# Minibinder design against phosphoribosylglycinamide formyltransferase

Target, phosphoribosylglycinamide formyltransferase: MDSGGASIRIGSVDNPIRLAVFISGSGSGMDALIRHQMSSPSLHQTILVLSNRSDVAGLIKAEAHGIETVVIETDASITASIDRREEHESRIMSVLEEYEIEAVILSGYMRILSPHFVRSWEGRLLNIHPSLLPKYPGAHAHRDALADGASITGCTVHFVDEGVDTGRILAQREVPVLPDDNEQTLSERVKKIEHQLYPEVIDAFAAGKITNN

Starting binder: SREEIAKEIIEKIKKVGEEAEKNGEDPDDVMKKLLDEILEEIGILKLLSVHGKIIELRKKYLDDPVFIKGFNAFDNLFEELEEKYLSEYYNY

A model of the two together, with the target as the first chain:
Amino acid sequence: MDSGGASIRIGSVDNPIRLAVFISGSGSGMDALIRHQMSSPSLHQTILVLSNRSDVAGLIKAEAHGIETVVIETDASITASIDRREEHESRIMSVLEEYEIEAVILSGYMRILSPHFVRSWEGRLLNIHPSLLPKYPGAHAHRDALADGASITGCTVHFVDEGVDTGRILAQREVPVLPDDNEQTLSERVKKIEHQLYPEVIDAFAAGKITNN
Amino acid sequence: SREEIAKEIIEKIKKVGEEAEKNGEDPDDVMKKLLDEILEEIGILKLLSVHGKIIELRKKYLDDPVFIKGFNAFDNLFEELEEKYLSEYYNY
């Protein structure tokens, strides 16, 4: 069970599951995860924080915790988009192999991963999305919830598949939408719940309590 | 299914690219029109979701330089669309 789609080993405090966290920005979810790992003995450990963008706050936060960071940007000199995407992911996969990463945690990572990447990490590639999927998929979950007049929204932790926000749902948590909410106030309320839910699901994942699809 | 949608899109790219080559049309112009038609028909989320299958199906035509020229024009426009769509998330 060592090719794409294989389940991970069960982590232990003496040998935690080795995680990479992918970010593109503030890294607040990554920061919450690292703080959770530091607050008590954990079955998982963040080995590496990877960003596709330089100069983002998440890199500073990871470095403040003493966590290794790497920035891997696309090579703009490659003119064909398909070749540029493949070259970028090849460098990412080499780094993941170098650090012996066992699972990838997407936390505000704003790139769609190729089918090859997704298949290689099947069953060990997680994402959190700020809605109650399948409602409000895509990049505008809070705007769409507000436009829909929703009284309830939430967040969803799921495995990543080849679609956008369509992978198997692992857990969800509801968050109220208040009458005076805008995108900022709603996103901050959902974010607080994401910071609780994602570490809980990752705990369960590392403990072998989540079956692979 | 995603596979069926991707197959339809690949066939449209091939056909539009061949007609553009025959007529001396700019592949960027014809592929922009095609992309706009696809977006109107299935929407950005469905198109993003099938993009991986489109990339896989491209492999059947690697020896067809007219197809590859048209495909690259389409895919470069698609990547610009994807980046713009995702960047709107950062602008709240």

All structures and outcomes here were computed rather than measured, with each effect judged by comparing predicted interfaces.

## Contacts from the binder's third and fourth helices

The first mutant was L45I+L86P. Binder L45, in the third helix, rested against target P137, while L86, in the fourth, grazed target M110, R111 and A139. The pair was predicted to impair binding severely, and no reliable complex emerged. Proline lacks the backbone NH that a helix needs, making L86P the likelier cause, although neither substitution was tested alone.

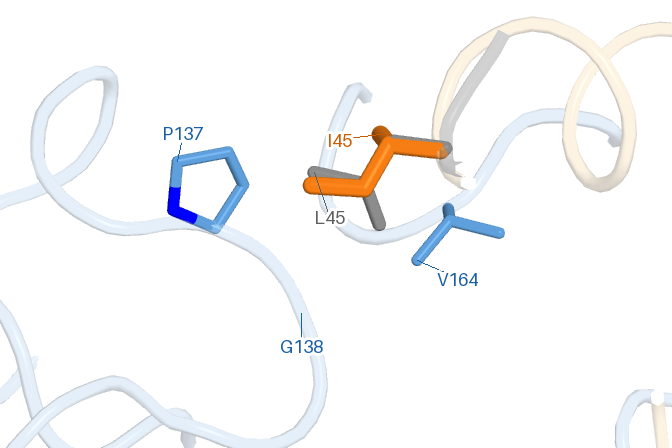
L45I near target P137, G138 and V164, with the old side chain in gray, the new one in orange and target residues in blue. Dashes in these pictures mark polar contacts in a single prediction; the text goes by what most predictions agree on, which may be fewer bonds.

E56P+D75E changed two acidic residues. Binder E56 formed a salt bridge with target R119, and D75 hydrogen-bonded to target S81 and paired with R85. Predicted binding fell sharply, and the binder could not be placed with confidence. Proline may have disrupted the helix as well as removing a charge, and the longer glutamate may have overshot S81.

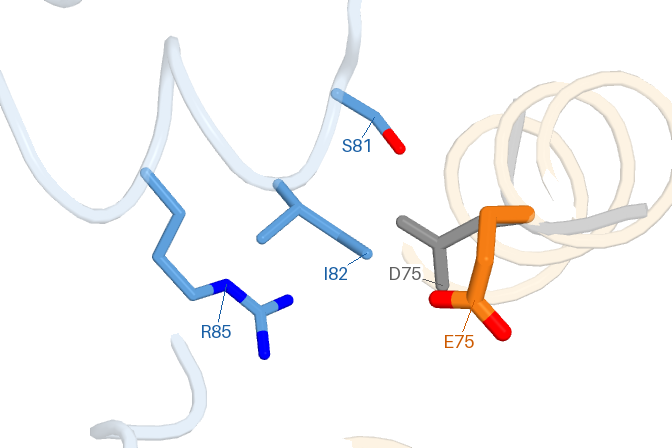
D75E beside target S81, I82 and R85.

In S49T+E56D, the serine had touched target G163 and hydrogen-bonded to the backbone of V164, and the glutamate was again the partner of target R119. This mutant was predicted to improve binding and became the working design. T49 stayed against G163 without the hydrogen bond, and D56 kept the salt bridge, though it lay near the like-charged target E162. Binder K53 no longer sat close to R119, but K59 now did, and binder R2 lost its salt bridge to target D161. These mixed changes did not explain the gain or show which substitution supplied it.

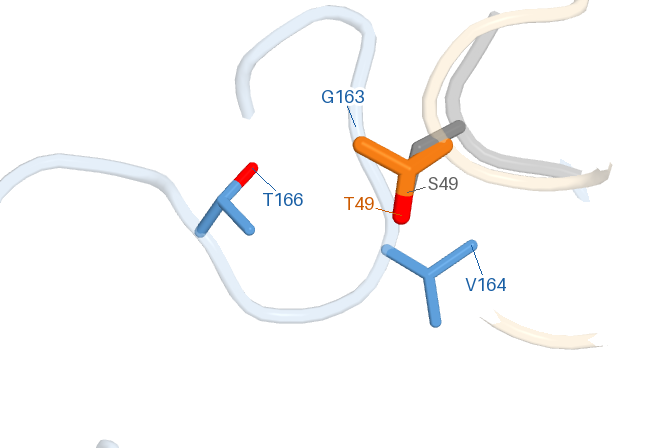
S49T with target G163, V164 and T166.

I44V+I55L altered two hydrophobic residues of the third helix, I44 having no steady target contact and I55 lying against target I82. The model indicated impaired binding. V44 remained clear of the target, L55 reached target P115 as well as I82, and binder E82 gained a hydrogen bond to the backbone of target I112. The added contacts did not account for the loss, which may have come from poorer packing within the binder.

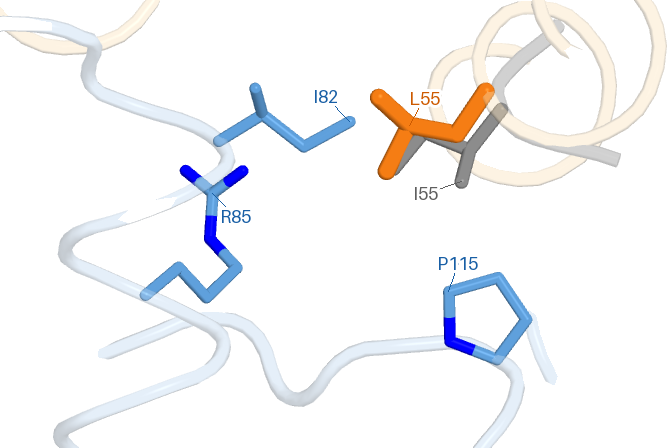
I55L among target I82, R85 and P115.

## The fourth helix along target S81 and M110

E79K reversed the charge of a binder residue that leaned on target S81 and formed a salt bridge with R84. On its own, it was predicted to impair binding drastically, leaving no dependable binding geometry. Lysine probably replaced attraction with repulsion in a patch that also held target R85.

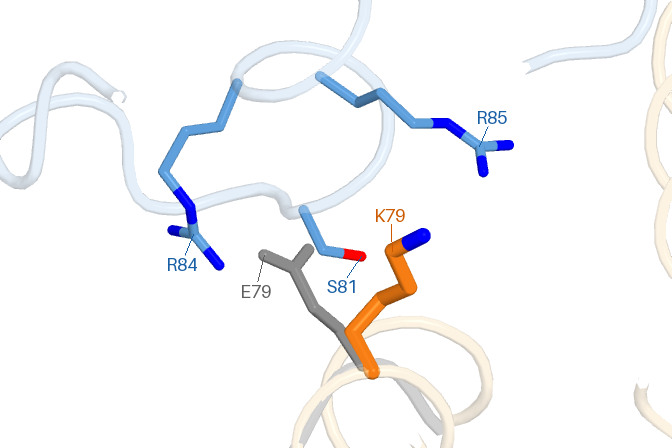
E79K facing target S81, R84 and R85.

I55L+L86Y combined the change opposite target I82 with a larger side chain at binder L86, which had only brushed target M110, R111 and I112. A large predicted loss of binding followed. L55 still met I82, and Y86 pressed against target M110, I112 and A139. The ring may have crowded this surface, but I55L had also been part of the previous weakened pair, so tyrosine could not take the blame alone.

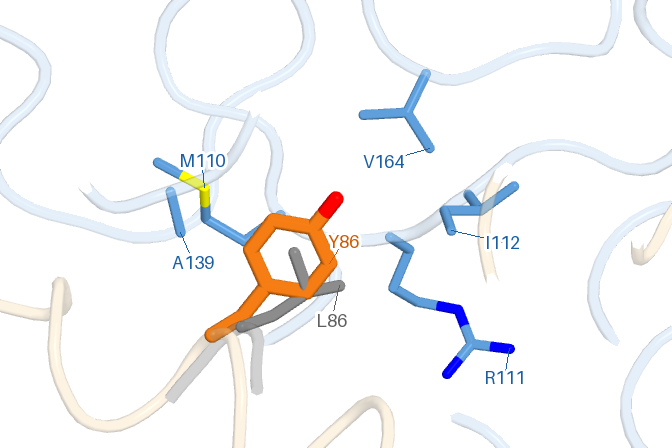
L86Y with target M110, R111, I112, A139 and V164.

Y90H replaced a tyrosine near the binder's C-terminus that lay against target M110. Predicted binding was essentially unchanged, and the working design kept its tyrosine. H90 made no steady contact with the target, suggesting that this contact with M110 contributed little.

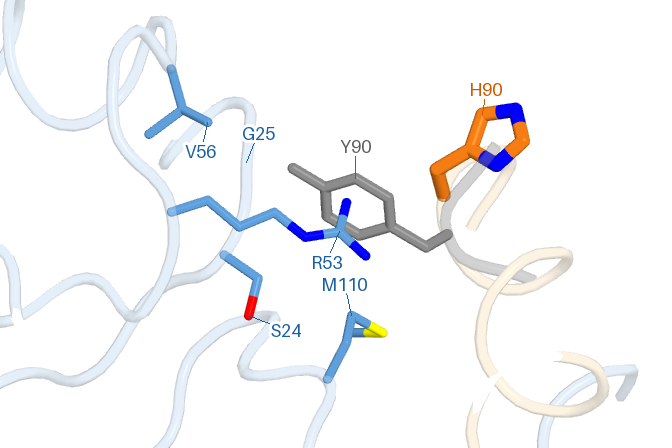
Y90H and target S24, G25, R53, V56 and M110.

N72W+D75F put aromatic rings in place of binder N72, which skimmed target A80 and I82, and D75, which hydrogen-bonded to target S81. Binding was predicted to be greatly impaired, and the model found no convincing placement. Phenylalanine could not reproduce the aspartate's side-chain hydrogen bond, and both rings may have been too bulky. Both replacements of D75 had now come with large losses, though always alongside another substitution.

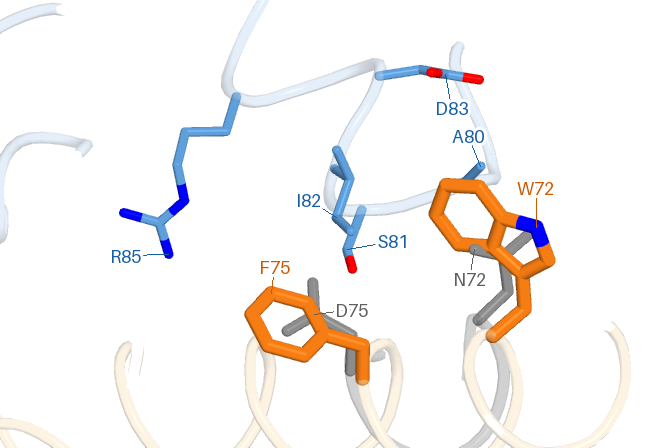
N72W+D75F beside target A80, S81, I82, D83 and R85.

R58P+Y89A affected separate patches, with binder R58 resting on target I82 and Y89 on target M110 and A139. Here the prediction was a severe impairment, without a trustworthy complex. Either a proline in the third helix or the removal of a broad aromatic surface could have been responsible.

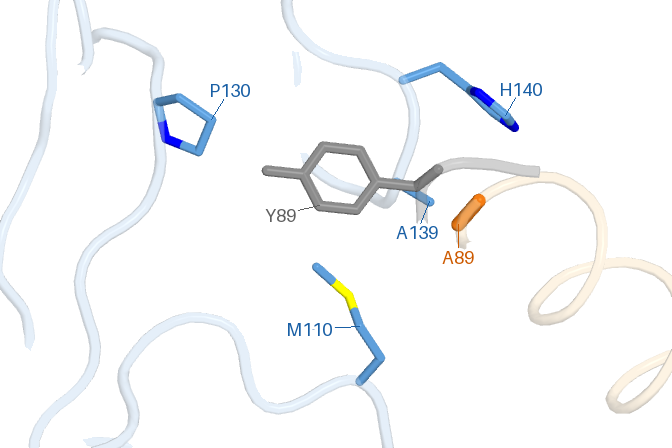
Y89A near target M110, P130, A139 and H140.

L48A+N76A shortened binder L48, which lay against target I112, and N76, which hydrogen-bonded to the side chain and backbone of target S81. The mutant was predicted to bind much more weakly. A48 only grazed target I112 and V164, A76 scarcely reached S81, and binder D75 lost its backbone hydrogen bond to that serine. Binder L45 gained contact with target G138, but this apparently could not offset the lost hydrophobic packing and hydrogen bonds.

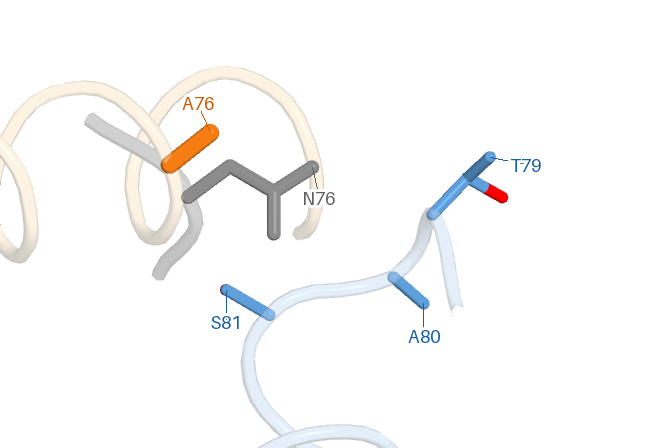
N76A opposite target T79, A80 and S81.

N72R lengthened the binder residue that lightly touched target A80 and I82. It was predicted to impair binding, even though R72 settled against A80 and binder R58 gained a salt bridge with target E86. The contacts left this unexplained. Since tryptophan had also appeared here in a weaker mutant, the position may have had little tolerance for large side chains.

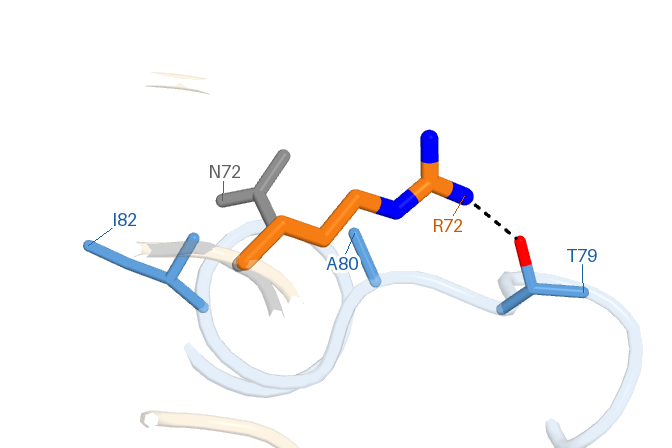
N72R with target T79, A80 and I82.

## Around target R119, I82 and A139

D56Q+Y90Q removed the binder carboxylate that paired with target R119 and sat near E162, along with the ring against target M110. Predicted binding was heavily impaired. Q56 hydrogen-bonded to E162 but had no salt bridge, and Q90 made only a glancing contact with target E183. Because Y90H had given up the M110 contact at no clear cost, the missing charge at position 56 was the more plausible cause, though this was not isolated.

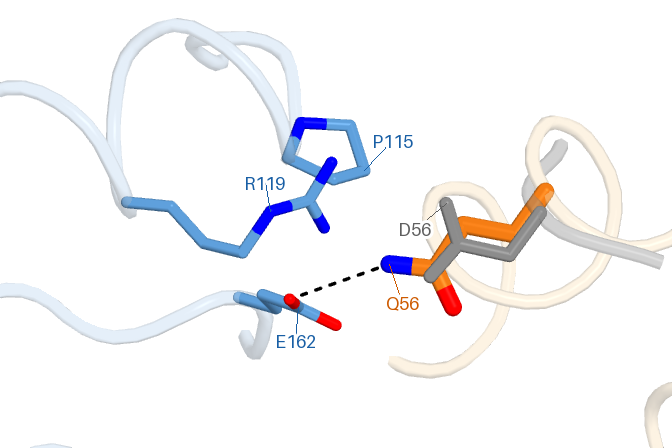
D56Q near target P115, R119 and E162.

F71I changed a fourth-helix residue that made only slight contact with target I82. This single substitution was predicted to impair binding strongly. I71 had no steady target contact, and binder D75 lost a hydrogen bond to target S81. The phenyl ring may therefore have helped position the helix for its neighbors' hydrogen bonds.

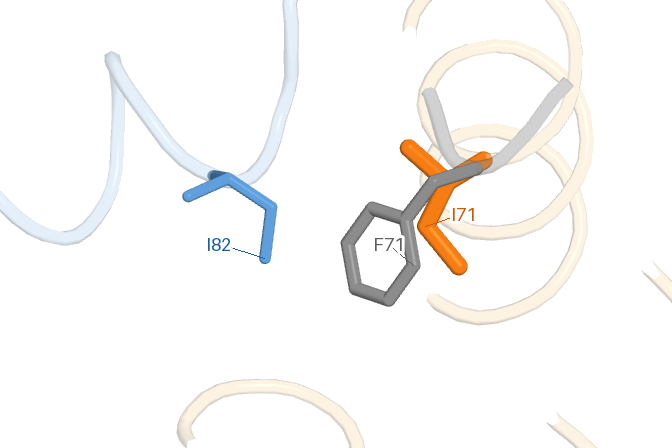
F71I next to target I82.

Y85T replaced a binder ring that spread across target G138, A139 and H140 and hydrogen-bonded to the backbone of A139. The computed effect was a large impairment of binding. T85 just reached A139, and a new hydrogen bond from binder E82 to the backbone of target I112 did not compensate. Threonine was probably too short to cover the loop or reach its backbone.

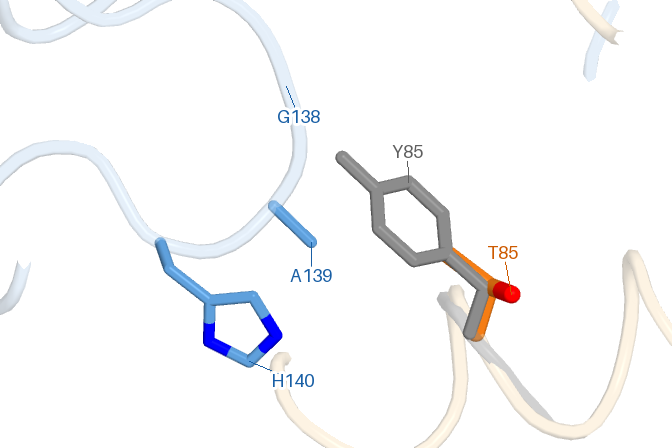
Y85T at the target loop of G138, A139 and H140.

## Around target P115 and I112

G52N+K53N changed adjacent third-helix residues, G52 lying just within reach of target P115 and K53 of target E162. The pair was predicted to impair binding substantially. N52 nevertheless contacted target S114 and P115 and hydrogen-bonded to target R85 and the backbones of L113 and E162. N53 had no steady contact, and binder E88 gained a salt bridge with target R143. The contacts did not explain the decline, but a side chain at position 52 may have crowded a close approach that glycine allowed.

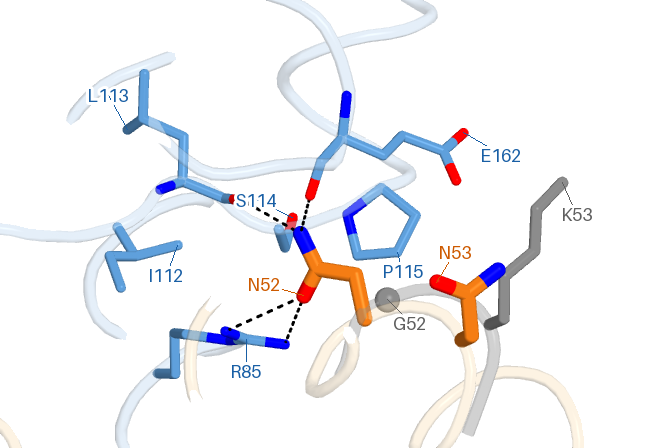
G52N+K53N with target R85, I112, L113, S114, P115 and E162.

F78L reduced the size of a fourth-helix residue with no steady target contact. It was predicted to improve binding greatly and was carried into the working design. L78 did not engage the target either, but binder L45 gained contact with target G138, and binder E82 hydrogen-bonded to the backbone of target I112. Each of these contacts had also appeared in weaker mutants, so neither was a sufficient explanation. Leucine may have let the binder's helices settle into a better fit.

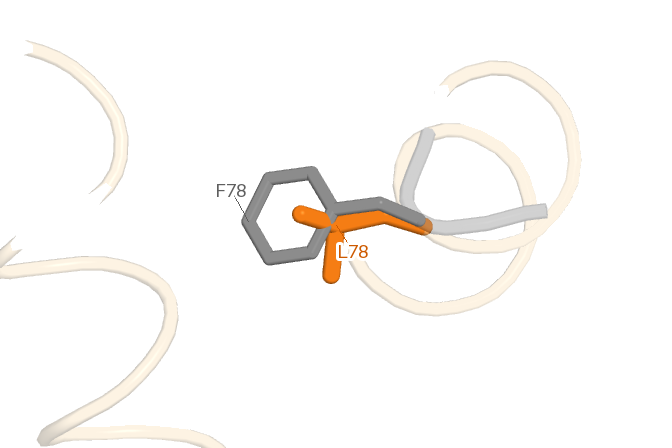
F78L, with no target residue close enough to be drawn.

L48I+E82K altered two binder residues that lay against target I112, with E82 also bonding to its backbone and forming a salt bridge with target R85. Relative to the updated working design, binding was predicted to be far weaker. I48 touched target I112 and V164. K82 stayed against I112 but lost both polar interactions and put a positive charge beside R85. Binder K53 also came close to target R119, while binder E83 gained a salt bridge with target R111. The charge reversal was the likelier cause, though L48I may have contributed.

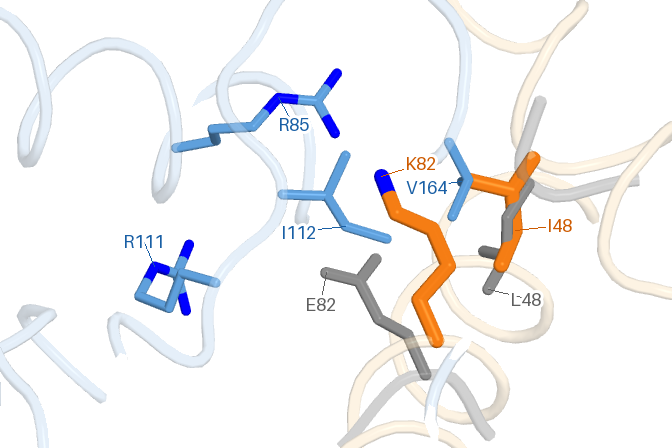
L48I+E82K with target R85, R111, I112 and V164.

## The resulting design and its interface

The best design carried S49T+E56D+F78L. It had a confidently modelled interface and was predicted to bind far better than the starting binder.

Final sequence: SREEIAKEIIEKIKKVGEEAEKNGEDPDDVMKKLLDEILEEIGILKLLTVHGKIIDLRKKYLDDPVFIKGFNAFDNLLEELEEKYLSEYYNY

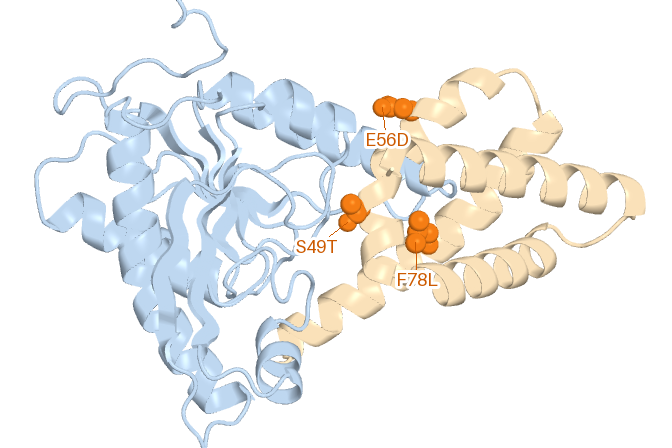
The whole final complex, with the target in pale blue, the binder in pale orange and the side chains that differ from the start as orange spheres.

The predictions favor acidic binder residues opposite the target's arginines: E79 for R84, E82 for R85 and D56 for R119. They also favor short polar side chains at binder D75 and N76 to hydrogen-bond with target S81. Of these positions, only 79 was tested alone.

For packing, the predictions favor aromatic rings at binder Y85, across target G138 to H140, and at F71, beside target I82. Paired substitutions give weaker support to keeping binder Y89 on target M110, L48 on I112, L45 on P137 and I55 on I82. Threonine at binder position 49 belongs to a favored pair, leucine is preferred to phenylalanine at 78, and position 90 tolerates histidine.

The models argue against helical prolines, lysines facing target R84 or R85, and added bulk at binder positions 52, 72 and 86. They also caution against choosing substitutions for new contacts alone, since several mutants gained contacts while losing predicted affinity, and the large predicted improvement came from a residue with no steady target contact.